# Editing a nanobody against an HDIG domain-containing protein

The target is an HDIG domain-containing protein from a Chloroflexota bacterium.

Target sequence: MPGARYRVTQFARLFTGRLTLQARAEAQTWLAPPLFELFCRMTPAEQYHAYEVRQTLAAQRQVDPDLLTAALLHDVGKTRMPLAAWERALIVLGNHLAPQAADAWGRMGGSPLWWRRPFVVSRQHPAWGAEMVRVAGGAPRTVELILHHQNNHPLDPMLQALQSADNSN

Starting nanobody, numbered sequentially along the chain: QVQLVESGGGLVQAGGSLRLSCVVSGSISSKYLVGWYRQAPGKQRELVAAINSGGIAEYVDSVKGRFTISKDNAKKTVYLQMNSLKPEDTADYFCNLRQIGYPVEDVWGQGTQVTVSS

Predicted starting complex, target first:
């Protein structure tokens, strides 16, 4: 597992990454307008992360258009319940200190208590994002990749590639 | 093979105008981004304006309101209309075509010099 210094570095990137004008123009050119609207709902740091995941896949010659689209949109479900910076830190701490409890807290339905909100978002945003992308006209393969992008030990090579690119960014 | 030819550069007084042209030859994909970049002596090449295949334009803040990027699909030409030119706009201007898809490939023109005198 990466050390605490690595995780702190990844946490800092959530607040410092921003797209260049060129990178944003590329995403806008790639995505159909309803999908680009969803992309733009994400924070600047989330947009930067999504773009870097796509660029990582392309550099690895993972070139399926549906996969590259899923890379850009895999986190859009987080926009359904936006989290503050300190709430995102709770996800990191909970997953590190008590991963089984963090998973259970994220599965709970209803109106979550304030301290469970980050874990609900972490656990459920793939399903929320998949539905948002489906309604916006995303390809069925893109929707499926987003829905499952946090599955443990996937057998689908595209999911494996997506998860690997996501984890390295 | 895609090639880009820039034209329209030259010497102009401050406050003047120039229109740069970038003619694209060859086959291009349905999704692309054309950018005008500039490079002043001793500086890094920087994006000035871009227009995508759908006609959506973007500009850096230093040229907003003064420069307009446009395209003519029939002539396969992208224009940069530069108004209210300043001496700091003096640079070599380059057209770049990026085909948005796999593989992602950049094509550059050879550039056209713009000199804005005081």
């Amino acid at each position: 597992m990466p050390g605490a210094r690595y995780r702190v570095t990844q946490f800092a990137r959530l607040f410092t990454g921003r797209l260049t004008l060129q990178a944003r123009a590329e995403a806008q050119t790639w995505l159909a307008p309803p999908l680009f609207e969803l992309f733009c709902r994400m924070t600047p740091a989330e947009q930067y992360h999504a773009y870097e995941v796509r660029q990582t896949l392309a550099a690895q010659r993972q070139v399926d258009p549906d996969l590259l689209t899923a890379a850009l949109l895999h986190d859009v479900g987080k926009t359904r319940m936006p989290l503050a910076a300190w709430e995102r830190a709770l996800i990191v701490l909970g997953n590190h200190l008590a991963p089984q409890a963090a998973d259970a807290w994220g599965r709970m339905g209803g109106s979550p208590l304030w301290w469970r909100r980050p874990f609900v978002v972490s656990r459920q945003h793939p399903a929320w994002g998949a539905e948002m992308v489906r309604v916006a006209g995303g390809a069925p393969r893109t929707v499926e990749l987003i829905l499952h992008h946090q599955n443990n030990h996937p057998l689908d090579p595209m999911l494996q590639a997506l998860q690997s690119a996501d984890n390295s960014n | 093979q895609v090639q880009l030819v820039e034209s329209g550069g030259g010497l102009v007084q401050a406050g003047g105008s120039l229109r740069l042209s970038c003619v694209v030859s060859g086959s291009i994909s349905s999704k692309y981004l054309v950018g005008w970049y500039r490079q002043a002596p001793g500086k890094q090449r920087e994006l000035v304006a871009a227009i995508n295949s759908g006609g959506i334009a973007e500009y850096v803040d230093s040229v907003k309101g003064r420069f307009t990027i446009s395209k003519d699909n029939a002539k396969k030409t992208v224009y940069l209309q530069m108004n209210s030119l300043k001496p700091e706009d003096t640079a070599d201007y380059f057209c770049n075509l990026r085909q948005i898809g796999y593989p992602v490939e950049d094509v550059w023109g050879q550039g056209t010099q713009v000199t804005v005198s005081s």

All structures and binding outcomes here are computed predictions, with no measurements behind them.

1. Assume I100K is introduced in the binder's CDR3. Is binding predicted to drop? Yes, sharply, so the starting design remains the current lead. I100 rests against the target's E26, T29 and W30, whereas the lysine design has no reliable modelled placement. Although E26 is acidic, this spot probably suits a nonpolar side chain better than a charge that must shed water.

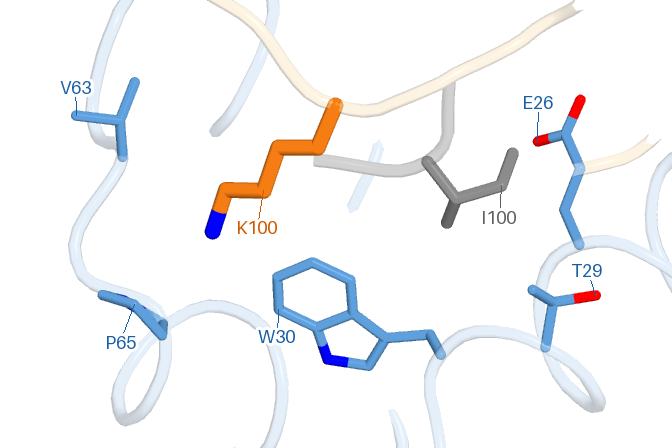
I100K beside target E26, T29 and W30, with the old side chain gray, the new one orange and target residues blue. Each close-up shows one of several predicted models, with close polar atoms joined by dashes; only those that persist from model to model count as bonds in the text.

2. Would E58N, in CDR2, make predicted binding worse or better? Better, and this design becomes the current lead. Both side chains touch target L21, while binder K31 shifts its hydrogen bond from the backbone of target T29 to that of W30. Removing a charge beside a leucine may help, though the contacts do not settle the cause.

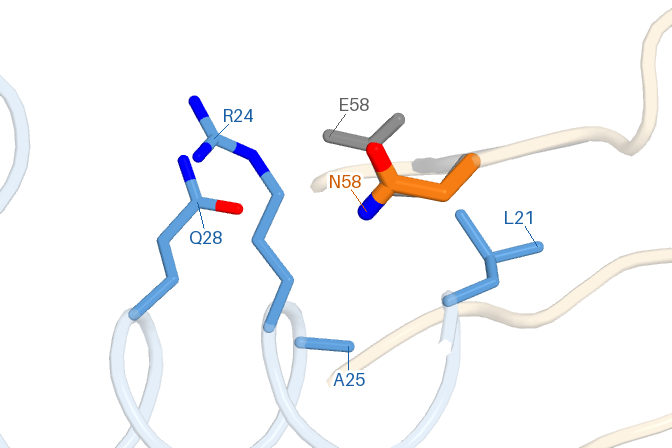
E58N with target L21, R24, A25 and Q28.

3. What happens to predicted binding if we go with L33D in CDR1? It gets much weaker, and the edit is dropped. Binder L33 lies against A25 on a target helix, and with aspartate no convincing complex emerges. The small alanine likely needs a hydrophobic partner to cover it, a job ill suited to a short, charged side chain.

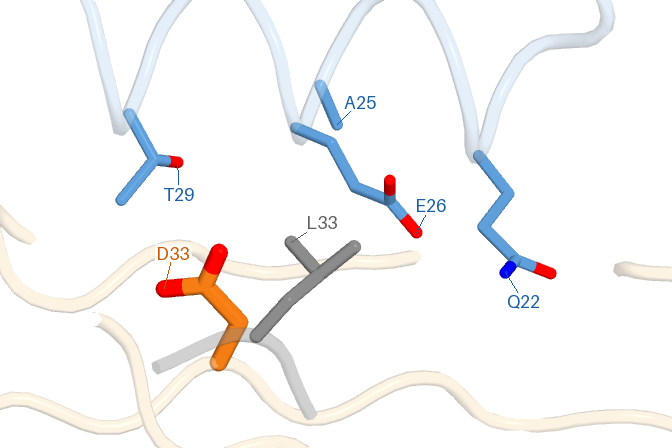
L33D with target Q22, A25, E26 and T29.

4. True or false: I56Y, in CDR2, is predicted to weaken binding. False; predicted binding barely shifts, and the current lead keeps I56. Tyrosine meets target Q28 just as isoleucine does, so the larger ring seems to fit without finding a new partner.

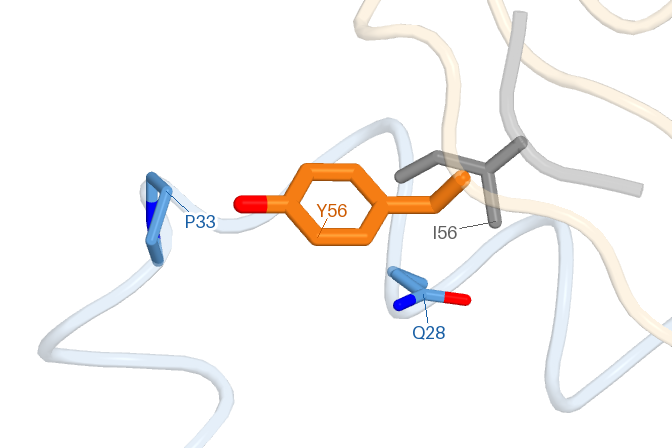
I56Y with target Q28 and P33.

5. Does L33V cost us anything in modelled binding? Yes, a great deal, so leucine stays. Leucine covers target A25, but the valine design cannot be placed with confidence. Hydrophobic character alone is apparently not enough: valine is shorter and branches close to the backbone, so it may fail to reach the helix.

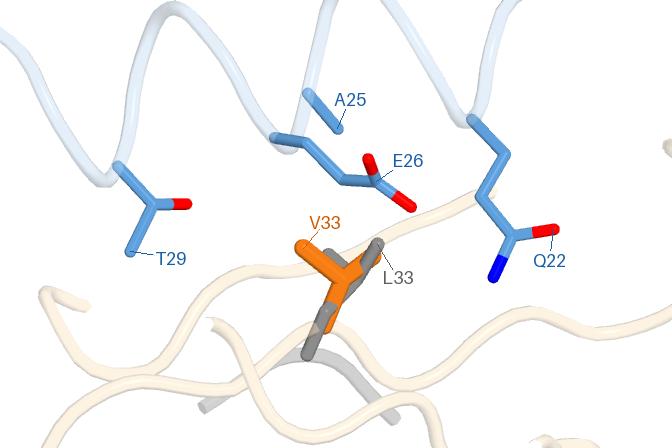
L33V with target Q22, A25, E26 and T29.

6. Do K31H in CDR1 and R98G and G101D in CDR3 together improve predicted recognition of the target? No, it worsens greatly, and none is kept. In the current lead, K31 hydrogen-bonds to the backbone of target W30, R98 touches target Q22 and forms a salt bridge with E26, and G101 only grazes W30. The edited design has no dependable binding position. Losing the salt bridge is a plausible cause, but the effects of the three edits cannot be separated.

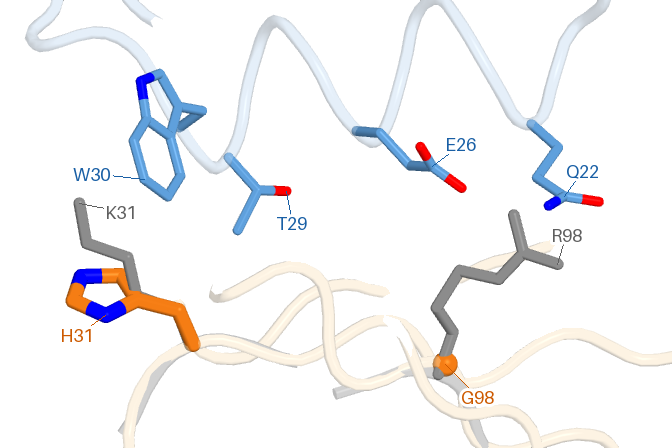
K31H and R98G with target Q22, E26, T29 and W30.

7. Assume L33R is introduced. Is binding predicted to drop? Yes, steeply, and the current lead stands. Leucine's contact with target A25 gives way to an uncertain complex. Arginine has ample length but brings bulk and charge. Taken with aspartate and valine, it suggests that this site needs both leucine's shape and its nonpolar character.

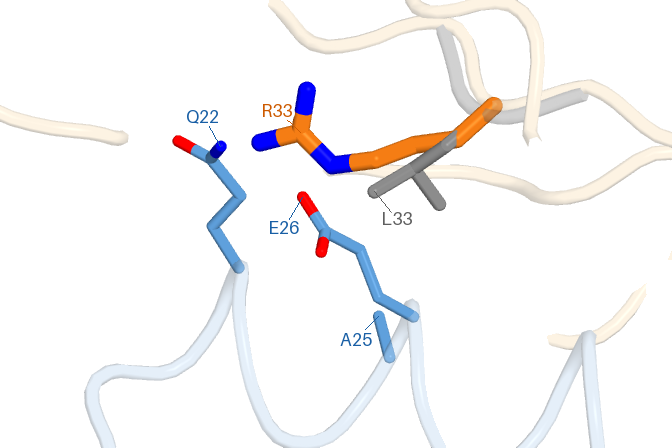
L33R with target Q22, A25 and E26.

8. Would K31S and L33V in CDR1, combined with I100F in CDR3, make predicted binding worse or better? Far worse, and all three are discarded. The original residues meet the target at the W30 backbone, at A25, and at E26 and T29, respectively; no trustworthy contacts can be assigned to their replacements. L33V is damaging enough alone to account for the result, so this design says little about the other two edits.

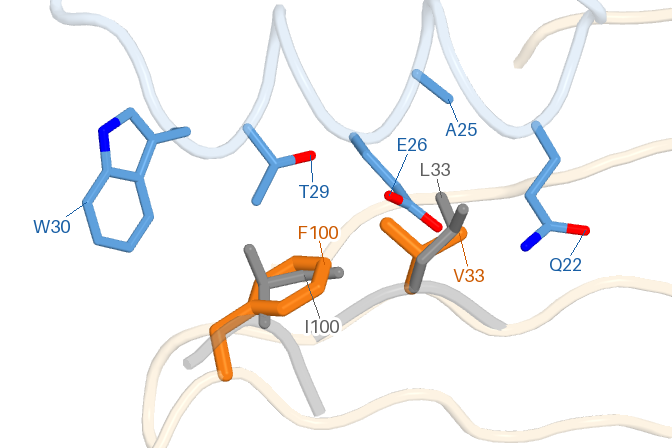
I100F and L33V with target Q22, A25, E26, T29 and W30.

9. What happens if we go with R98Y? Binding is predicted to get much weaker, so arginine stays. R98 lies along target Q22 and pairs with the negative charge of E26, while the tyrosine design finds no clear place on the target. A neutral ring cannot form that salt bridge, which probably explains the loss.

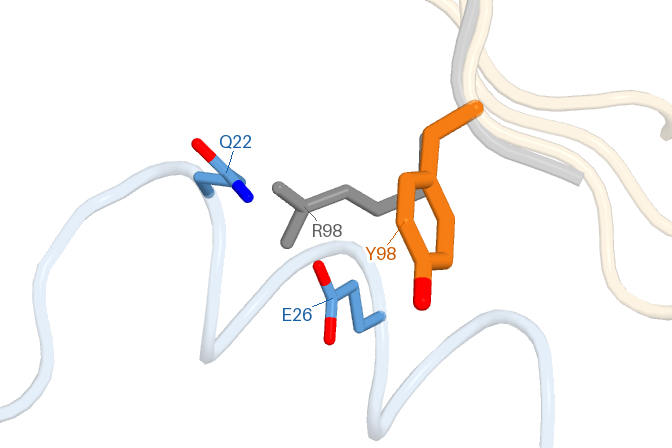
R98Y with target Q22 and E26.

10. True or false: R98K makes the nanobody a weaker binder in the predictions. False; it fares about the same, and the current lead retains R98. Lysine preserves the contacts with target Q22 and E26, including the salt bridge. Set beside the tyrosine result, this suggests that what matters is a positive charge on a long, flexible side chain.

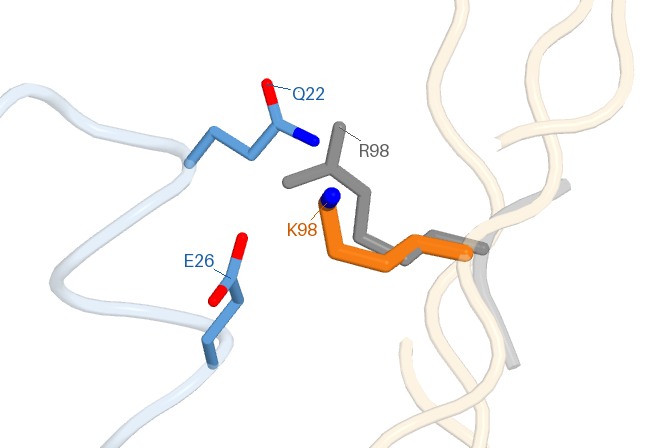
R98K with target Q22 and E26.

11. Does I100L cost us anything? No, predicted binding holds roughly level, though without a gain the edit is not adopted. Leucine sits against target E26 and T29, as isoleucine does in the current lead. This position appears to tolerate a change in branching when the side chain remains nonpolar and similar in size.

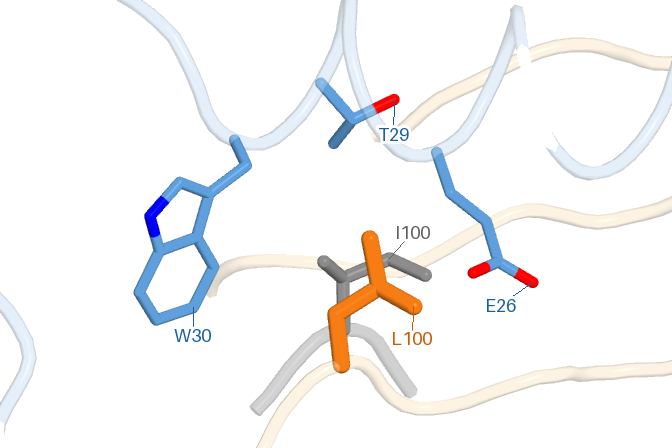
I100L with target E26, T29 and W30.

12. Do V34F in CDR1 and G54Y and I56F in CDR2 confer improved recognition? Yes, predicted recognition improves, and all three join E58N in the current lead. G54 has no lasting contact with the target, but Y54 reaches its T29 and P33. F56 keeps the contact with target Q28 and adds P33, while binder position 34 makes no consistent contact before or after. Aromatic rings often sit well against proline, so the added packing may explain the gain, but no single edit can be credited.

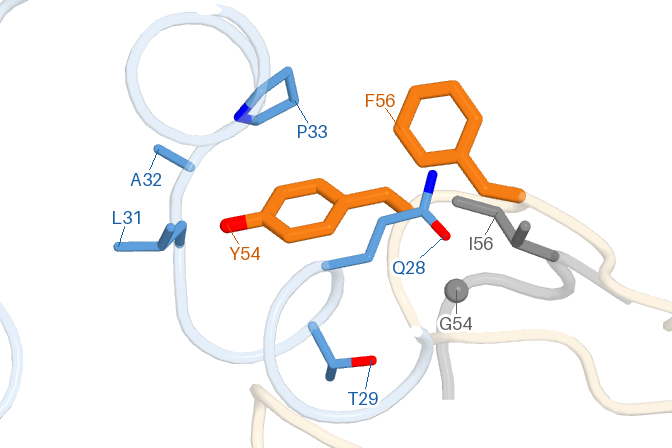
G54Y and I56F with target Q28, T29, L31, A32 and P33.

13. Assume I100P is introduced. Is binding predicted to drop? No, it is predicted to rise, and this design becomes the current lead. I100 touches target T29 and W30, whereas proline touches only W30. Elsewhere, binder L33 gains contact with target E26. Binder R98 now lies against target Q22 and hydrogen-bonds to it, giving up its packing against E26 but keeping the salt bridge. Binder Y102 loses target V63. Since proline restricts the backbone, the benefit may come from how CDR3 is shaped and seated.

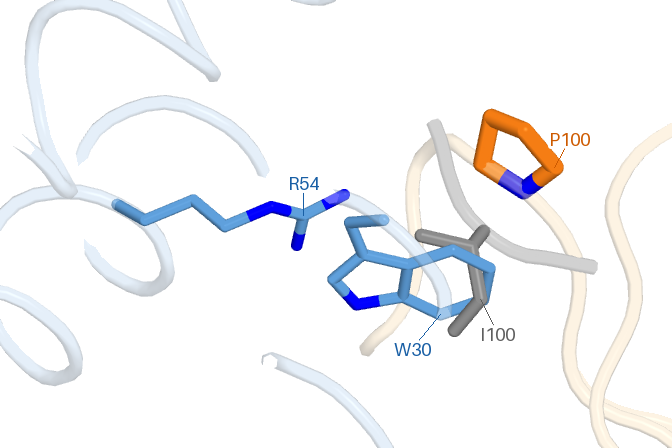
I100P with target W30 and R54.

14. Would N52V, in CDR2, make modelled binding worse or better? Much worse, so asparagine is retained. N52 both rests on target T29 and hydrogen-bonds to it, and the valine design yields no credible bound arrangement. Valine is similar in size but its side chain cannot hydrogen-bond, which may leave the threonine without a polar partner.

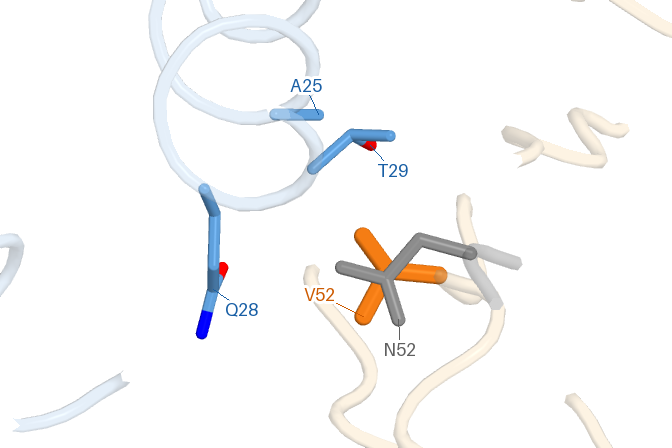
N52V with target A25, Q28 and T29.

15. What happens to predicted binding if we go with Y54I? It falls a long way, and the current lead is unchanged. Y54 spans target T29 and P33, while with isoleucine the binder's placement becomes uncertain. Lost ring contacts may not be the whole explanation, because earlier designs manage with glycine here. Isoleucine's branching near the backbone may also strain the CDR2 turn or crowd the target.

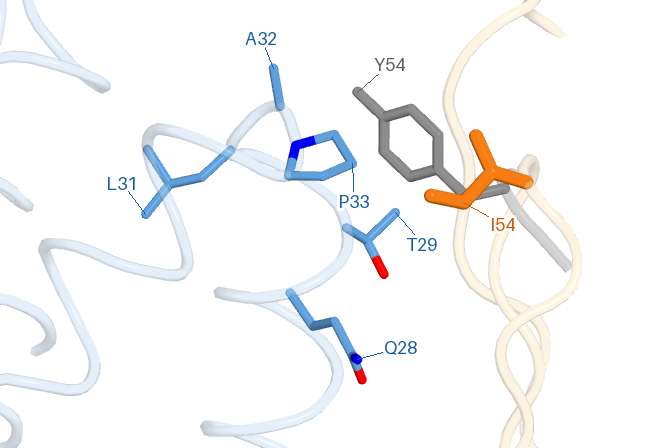
Y54I with target Q28, T29, L31, A32 and P33.

The best design overall is design 13, which carries V34F, G54Y, I56F, E58N and I100P. It is predicted to bind far better than the starting nanobody, and its interface is modelled with confidence.

Final sequence: QVQLVESGGGLVQAGGSLRLSCVVSGSISSKYLFGWYRQAPGKQRELVAAINSYGFANYVDSVKGRFTISKDNAKKTVYLQMNSLKPEDTADYFCNLRQPGYPVEDVWGQGTQVTVSS

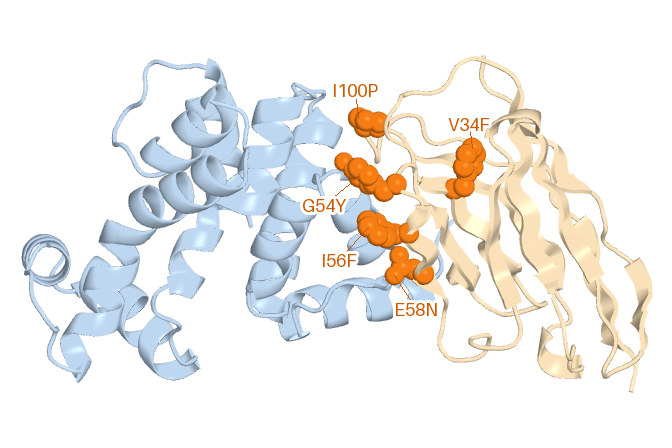
The whole final complex, with the target pale blue, the binder pale orange and side chains that differ from the start as orange spheres.

The predictions favor a binder that covers the target's helical stretch from L21 to W30. At its center, they favor leucine at binder position 33, over target A25, E26 and T29, and a hydrogen-bonding asparagine at 52, facing T29. Position 98 calls for a long, positive side chain, arginine or lysine, to pair with target E26. Position 100 suits a modest nonpolar residue, with proline against target W30 the best of those tried.

Around that center, the predictions prefer asparagine to glutamate at binder position 58, where it touches target L21 and, in the final model, hydrogen-bonds to Q28. They also favor the aromatic set of F34, Y54 and F56, with Y54 on target T29 and P33 and F56 on Q28. Further contacts come from binder K31 at the target's W30 backbone, framework L47 at target L21 and Q22, and binder Y102 to V104 at target R54, Q55, A58 and R61, though no design tests these alone.

The changes the predictions disfavor are shortening or charging binder L33, replacing polar N52 with valine, putting isoleucine at 54, removing the positive charge at 98 and placing lysine at 100.